# A helical minibinder against a streptococcal tetratricopeptide repeat protein

A tryptophan, presented on a helix among both nonpolar and charged neighbours, is the most distinctive residue of this site on a tetratricopeptide repeat protein from Streptococcus. The designs below are variants of a 75-residue minibinder directed at it. All structures and effects on binding are computed, not measured.

Target sequence: MKLIEVFELVENHPDLKPYVEKILKKHKKTNCSYLESLNHLAYLLYLYGQKELAKKLLDILLQIPFEGDYNSWTFVESSIVLLAYMEKQTENQVSIYQNLLLSPLDSGEESTRKIRRRVHQRFLNGDTLEQKLAKIEQASTLTSEIEWRLLYLADLLKLQLFSAESTLDEADIQSKIEEQIERLQSFIKEQGMYVLFPFRV

Starting binder sequence: GLTEEEREALRLAREAREAIERARETGDVDPAYHAYYAVNFHVYDNEAAFSLDNLKAAREEVAEFSRQVRELDRQ

Backbone model:
């Protein structure tokens, strides 16, 4: 599905229209702020129950070339993990993105190994998975910015994907993911689209 | 005294303010976005190293940088 087709479908959601208009203004750039905008739209579509549109948008996003810079990788990684999470929820097929993140770090093709190593290394930043969960739980009580709440959700999705490497209870992580999704849905409903940081100003 | 992470946040914040000022003069917002992301993700990644008061102040400043950069981008 082409990007313009995604935008046409989103036009039926008036809360998302200002965001779509901002993305269309940025479409020509192919830079970090463009990747950020697409990533946030995909998360919003997912949170609004538009899972198939979110999946299609994530597939488009992951084909966009970028310079491999730290900031762009943040939004690419967030996109990969949401896509992998959504594909895991369908349970009957192993997608390329689930294989990308669930395989051992030193297996598969070199490009796949590099992506797995990058996601794993950036996420942990020297912590164990247990230490990372503790930090996320401490930080999740800080709720002033929607973009940070989306990052906390993405971090929980990463924890679930890497949980086989630790003693963490996958069902407990899944419960935390579901709670964070519900909080985000409530926050968005109460505050409207203006609180989604790319659109606030 | 400030932690190393708190001092780095001050450095990155100065760079973000300077980059935003240059973007006002040049009209090129991409360097201002990059500087904003640098301070934003530094604070996000290192919250445990901030005192509660300093974390609140850093988050407020990051939100202000976000507003300024996006306003420049709108023009």
């Amino acid at each position: 599905m082409k990007l313009i087709e995604v935008f046409e479908l989103v036009e039926n959601h008036p809360d998302l229209k200002p965001y779509v208009e901002k993305i269309l203004k940025k479409h020509k750039k192919t830079n970090c702020s463009y990747l950020e905008s697409l990533n946030h739209l995909a998360y919003l579509l997912y949170l609004y129950g538009q899972k198939e549109l979110a999946k299609k948008l994530l597939d488009i996003l992951l084909q966009i070339p970028f310079e491999g810079d730290y900031n762009s990788w943040t939004f690419v990684e967030s996109s990969i993990v949401l896509l992998a999470y959504m594909e895991k929820q369908t349970e009957n097929q192993v997608s390329i993105y689930q294989n990308l993140l669930l395989s051992p770090l030193d297996s598969g093709e070199e490009s796949t190994r590099k992506i797995r190593r990058r996601v794993h290394q950036r996420f942990l930043n020297g912590d164990t998975l247990e230490q990372k969960l503790a930090k996320i739980e401490q930080a999740s009580t800080l709720t002033s910015e929607i973009e940070w709440r989306l990052l906390y959700l993405a971090d929980l999705l990463k924890l679930q994907l890497f949980s086989a490497e630790s003693t963490l209870d996958e069902a407990d992580i899944q419960s935390k993911i579901e709670e964070q999704i519900e909080r985000l849905q409530s926050f968005i409903k109460e505050q409207g689209m203006y609180v989604l940081f790319p659109f606030r100003v | 005294g400030l932690t190393e992470e708190e001092r780095e946040a001050l450095r990155l914040a100065r760079e973000a303010r300077e980059a935003i000022e240059r973007a006002r003069e040049t009209g090129d917002v991409d360097p201002a976005y990059h500087a904003y992301y640098a301070v934003n993700f530094h604070v996000y990644d290192n919250e445990a190293a901030f005192s509660l008061d300093n974390l609140k102040a850093a988050r407020e400043e990051v939100a202000e940088f976000s507003r300024q950069v996006r306003e420049l981008d709108r023009q």

The tryptophan is target W148. In the starting design, binder helix 2 lays V43 and Y44 against it and sets Y37 and F41 against target N71 and F75. Helix 3 contributes salt bridges, from binder R70 to target E36 and from binder D73 to target K26. Substitutions always refer to the binder.

## The aromatic face and its flanking charges

The F41L+D73V variant is predicted to show weaker binding than the starting design. Binder F41 originally rests on target N71, T74, F75 and L151, while D73 pairs with target K26. The variant cannot be placed reliably, so the smaller side chain, the lost charge or both may be responsible. The starting design is retained.

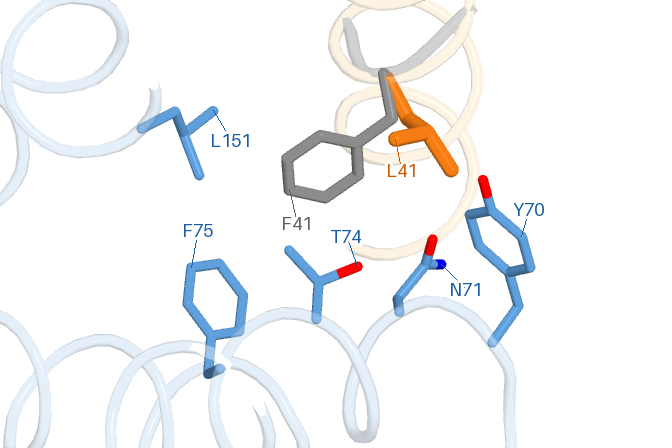
F41L is laid onto the earlier pose, with the old side chain gray, the new one orange and target Y70, N71, T74, F75 and L151 blue. Dashes in these pictures mark polar contacts in a single prediction; some don't hold up in repeat predictions, and the text doesn't count them.

In the A38D+A48D+L72I+R74D variant, the predicted bond with the target is far stronger than in the starting design. The replaced residues make little or no contact. On helix 2, D38 now hydrogen-bonds to target N71, and D48 pairs with target K135 despite the nearby negative charge of target D127. On helix 3, D74 pairs with target K22, while I72 stays off the interface. The new carboxylates plausibly share the credit, and this becomes the best design so far.

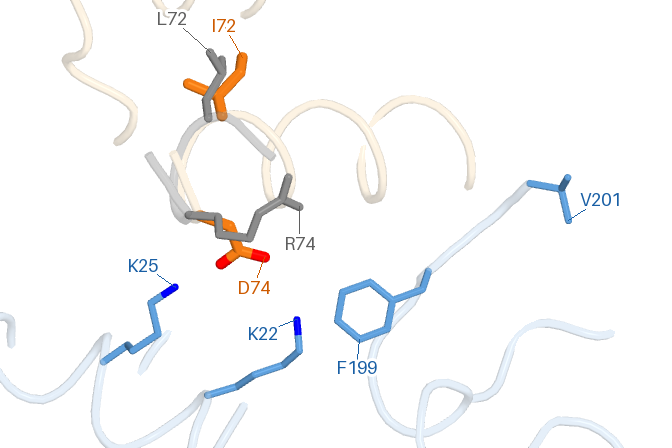
R74D and L72I are shown with target K22, K25, F199 and V201.

If the binder takes on D30W+Y37A+F41H+R67D, its engagement with the target is expected to be severely impaired. Beforehand, binder D30 hydrogen-bonds to target N31, R67 only grazes the surface, and Y37 and F41 cover the patch around target F75. No dependable pose emerges. Stripping one ring and making the other more polar is a plausible cause, and the variant is set aside.

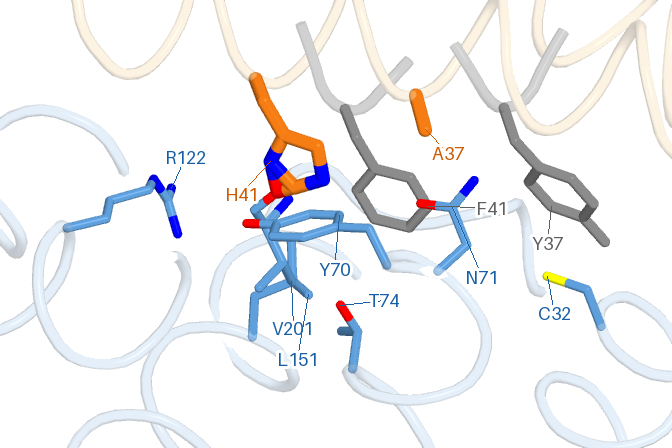
F41H and Y37A are shown with target C32, Y70, N71, T74 and L151.

What V62F+R70Y is expected to produce is much weaker binding, so neither substitution is kept. On helix 3, V62 lies at the fringe of target W148, and R70 pairs with target E36 and leans on target P198. Tyrosine cannot supply that charge, and phenylalanine may crowd the interface, although the variant's placement is too uncertain to tell.

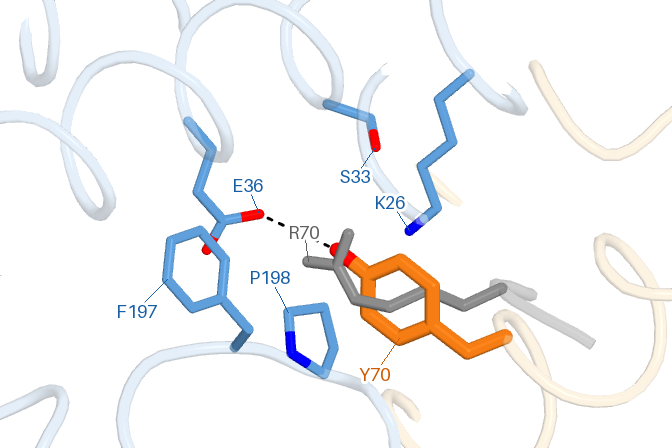
R70Y is shown with target K26, S33, E36 and P198.

Predicted binding after Y37H+F41E+D48E is far weaker, and the best design so far stands. Binder Y37 normally hydrogen-bonds to target E36, F41 lies against target F75 and L151, and D48 pairs with target K135. The new contacts are unresolved, but a carboxylate in the largely nonpolar seat of F41 would probably be costly.

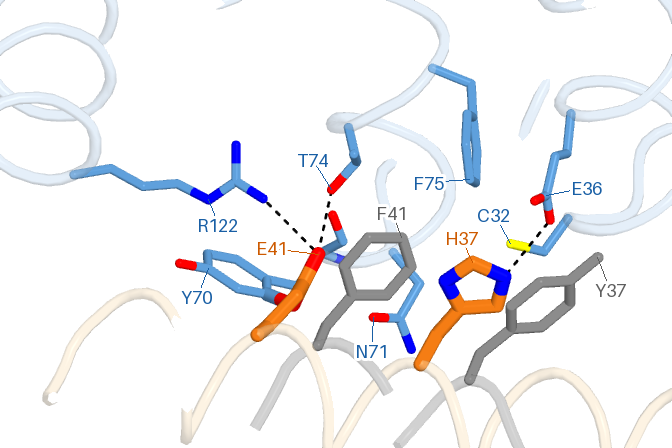
Y37H and F41E are shown with target C32, E36, N71, T74 and F75.

## The edge around target K132 and K135

Y33F+E47D+D48E is predicted to strengthen binding to the target. Binder F33 touches target S33 as the tyrosine does. Position 47, late in helix 2, trades a hydrogen bond to target Y152 for a salt bridge with target K132 and a backbone hydrogen bond to target K135, while position 48 gives up its salt bridge. The binder shifts, bringing its L55 onto target W148. This repositioning may matter as much as any single contact, and all three substitutions are carried forward.

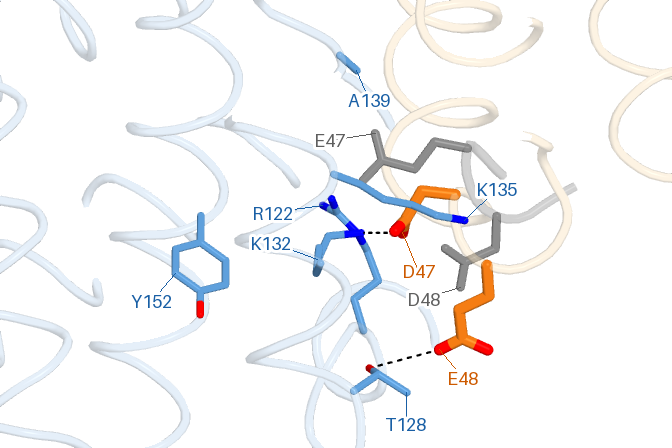
E47D and D48E are shown with target K132, K135 and Y152.

The D47A+I72L variant is predicted to bind more strongly than the best design so far. Alanine forfeits the salt bridge to target K132 but nestles against target K135 and I136. Binder D45 takes over the pairing with target K132, and binder Y44 reaches target I136. Position 72 remains out of contact, so closer packing around the small alanine is the likelier explanation, though it is not isolated. Both substitutions are adopted.

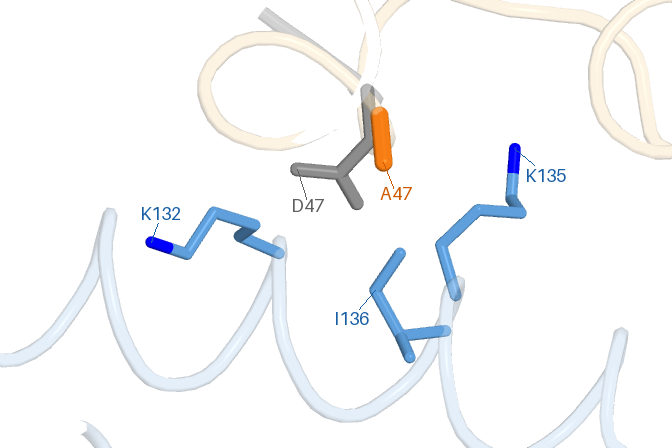
D47A is shown with target K132, K135 and I136.

In the L52Y+L55A variant, the modelled bond with the target is much weaker. These helix 3 leucines together cover target K135, Q138, A139 and W148. In the shifted complex, binder Y52 meets target L142 instead and A55 makes no lasting contact, suggesting that a fitted nonpolar surface has been lost. The leucines stay.

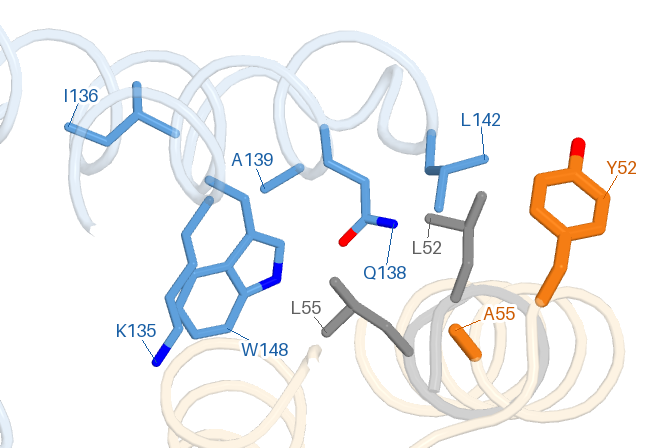
L55A and L52Y are shown with target K135, Q138, A139, L142 and W148.

If the binder takes on D38N+E48N+N54S, its engagement is expected to be preserved. Binder N38 keeps the hydrogen bond to target N71, N48 still lies against target Q131 and K132, and position 54 stays clear of the target. Charge therefore seems dispensable at 38 and 48, although a new salt bridge from binder D30 to target K28 could mask a loss. With no clear gain, the variant is not adopted.

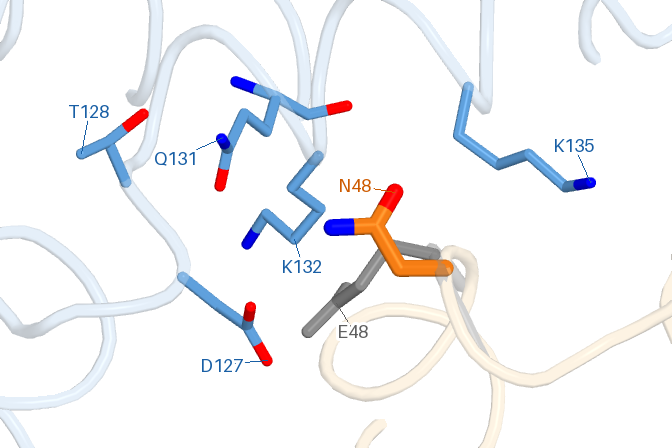
E48N is shown with target D127, Q131, K132 and K135.

## The surface from target E36 to W148

Y37H+N40F+Y44S+A49S produces far weaker computed binding and is discarded. Binder Y44 combines broad packing with hydrogen bonds to target D155 and the backbone of target L151 and Y152, whereas serine touches only target W148. Binder F40 replaces a hydrogen bond to that tryptophan with packing, H37 still bonds to target E36, and position 49 remains uninvolved. The pose shifts, and the loss of Y44 is a plausible contributor to the decline.

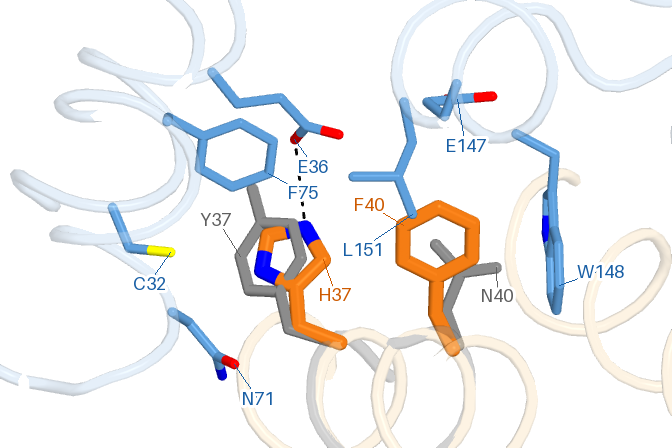
Y37H and N40F are shown with target E36, N71, F75, E147 and W148.

Binding after L52M+R70I is expected to be much weaker. Binder M52 keeps contact with target Q138 while exchanging target A139 for K135. Binder R70 bridges target E36 and E147, but isoleucine scarcely reaches the surface. Together with the earlier design containing R70Y, this suggests that these acids favor a long, positive side chain, although neither design changes it alone. The pair is not kept.

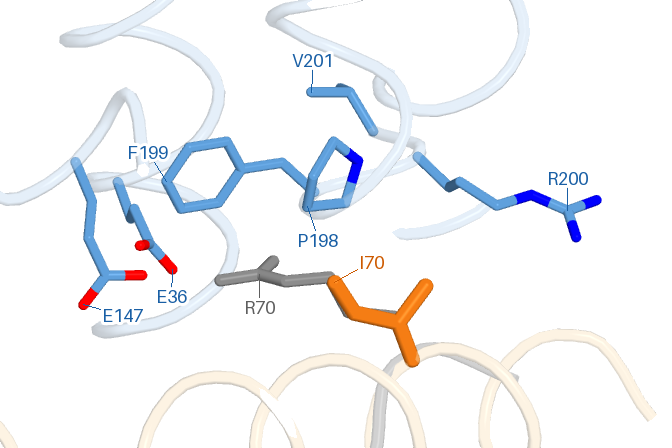
R70I is shown with target E36, E147, P198 and R200.

Y37H+R59L weakens predicted binding to the target and is also left behind. Histidine preserves the hydrogen bond to target E36 and contact with target N71, but no longer covers target C32, S33 or F75. On helix 3, L59 retains target W148 and loses target E145. Binder R70 also parts from target E36, so both reduced packing and lost charge pairing may contribute.

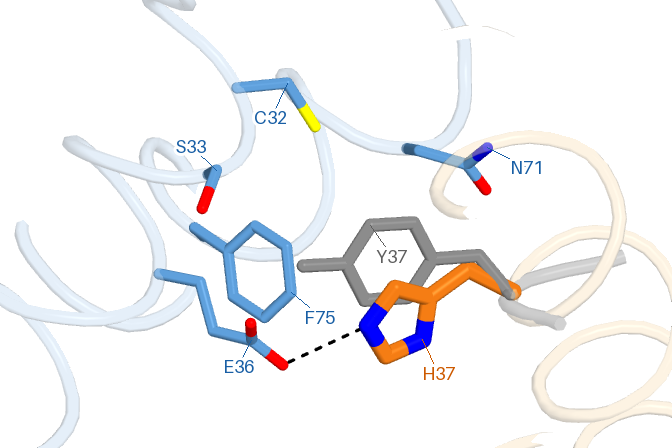
Y37H is shown with target C32, S33, E36, N71 and F75.

The Y37H+Y44M+E48D variant is predicted to bind far more weakly than the best design so far, which remains in place. Methionine lies against target W148, L151 and Y152 but cannot reproduce the tyrosine's hydrogen bonds. Binder H37 again covers less surface, and D48 withdraws from target Q131 and K132. Nonpolar bulk alone thus appears insufficient at position 44, with the caveat that the other substitutions also shed contacts.

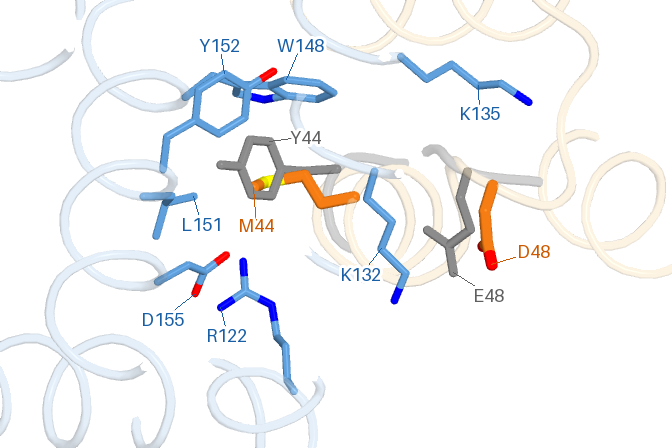
Y44M and E48D are shown with target K132, K135, W148, Y152 and D155.

In the Y37L+F41L+L52D variant, the computed bond with the target is weaker. Binder L37 reaches target N71 and F75 but offers no hydrogen bond to target E36, and L41 stays in its pocket without touching target F75. Binder D52 exchanges its packing for a salt bridge to target K135. That pairing apparently fails to offset the losses, and the variant is dropped.

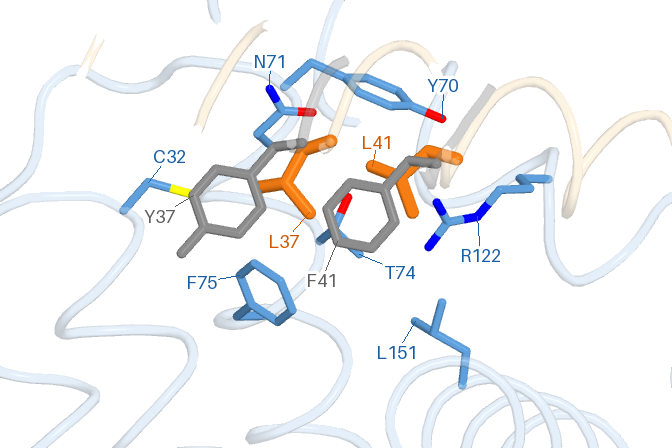
Y37L and F41L are shown with target Y70, N71, T74, F75 and L151.

If the binder takes on Y37V+N40W+R59F, its engagement is expected to be greatly impaired. Binder V37 touches only target N71, W40 lies on target W148 and L151 without the former hydrogen bond, and F59 moves to target A139 and L142. The binder shifts, drawing its F41 away from target N71 and F75. Added bulk may disturb the seating of helix 2 just as the shorter valine loosens it, and none of these substitutions is retained.

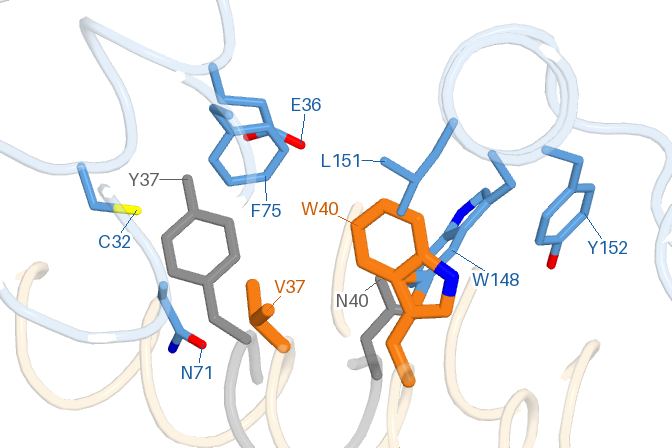
Y37V and N40W are shown with target E36, N71, F75, W148 and L151.

## The interface as a whole

The best design overall is the one reached with D47A+I72L. It differs from the start by Y33F+A38D+E47A+A48E+R74D, has a confidently modelled interface and is predicted to bind far more strongly.

Final binder sequence: GLTEEEREALRLAREAREAIERARETGDVDPAFHAYYDVNFHVYDNAEAFSLDNLKAAREEVAEFSRQVRELDDQ

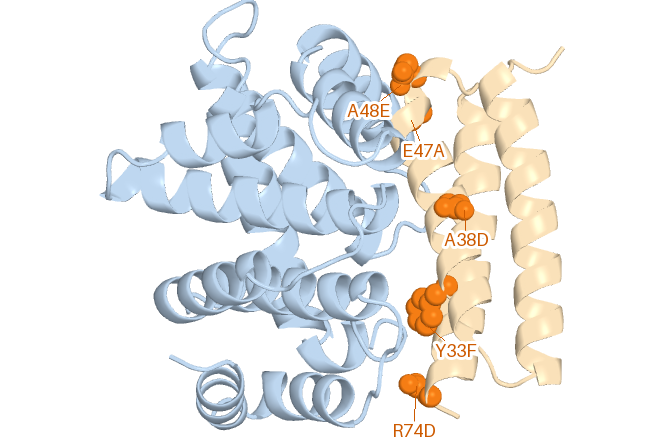
The final complex is shown with the target pale blue, the binder pale orange and the side chains that differ from the start as orange spheres.

Because every design combines substitutions, preferences at single positions remain inferences. On binder helix 2, the predictions favor an aromatic core: Y37 for packing and a hydrogen bond to target E36, F41 for the pocket by target F75 and L151, and Y44 for covering target W148 while bonding to target D155. Around this core they favor a compact polar residue at binder position 40, a hydrogen-bonding aspartate or asparagine at 38 and a small side chain at 47.

On helix 3, they favor leucines at 52 and 55, arginines at 59 and 70 beside the target's glutamates, and acids at 73 and 74 near its lysines. They disfavor shrinking or charging the aromatic core, placing large rings at 40, and removing the positive charge at 70.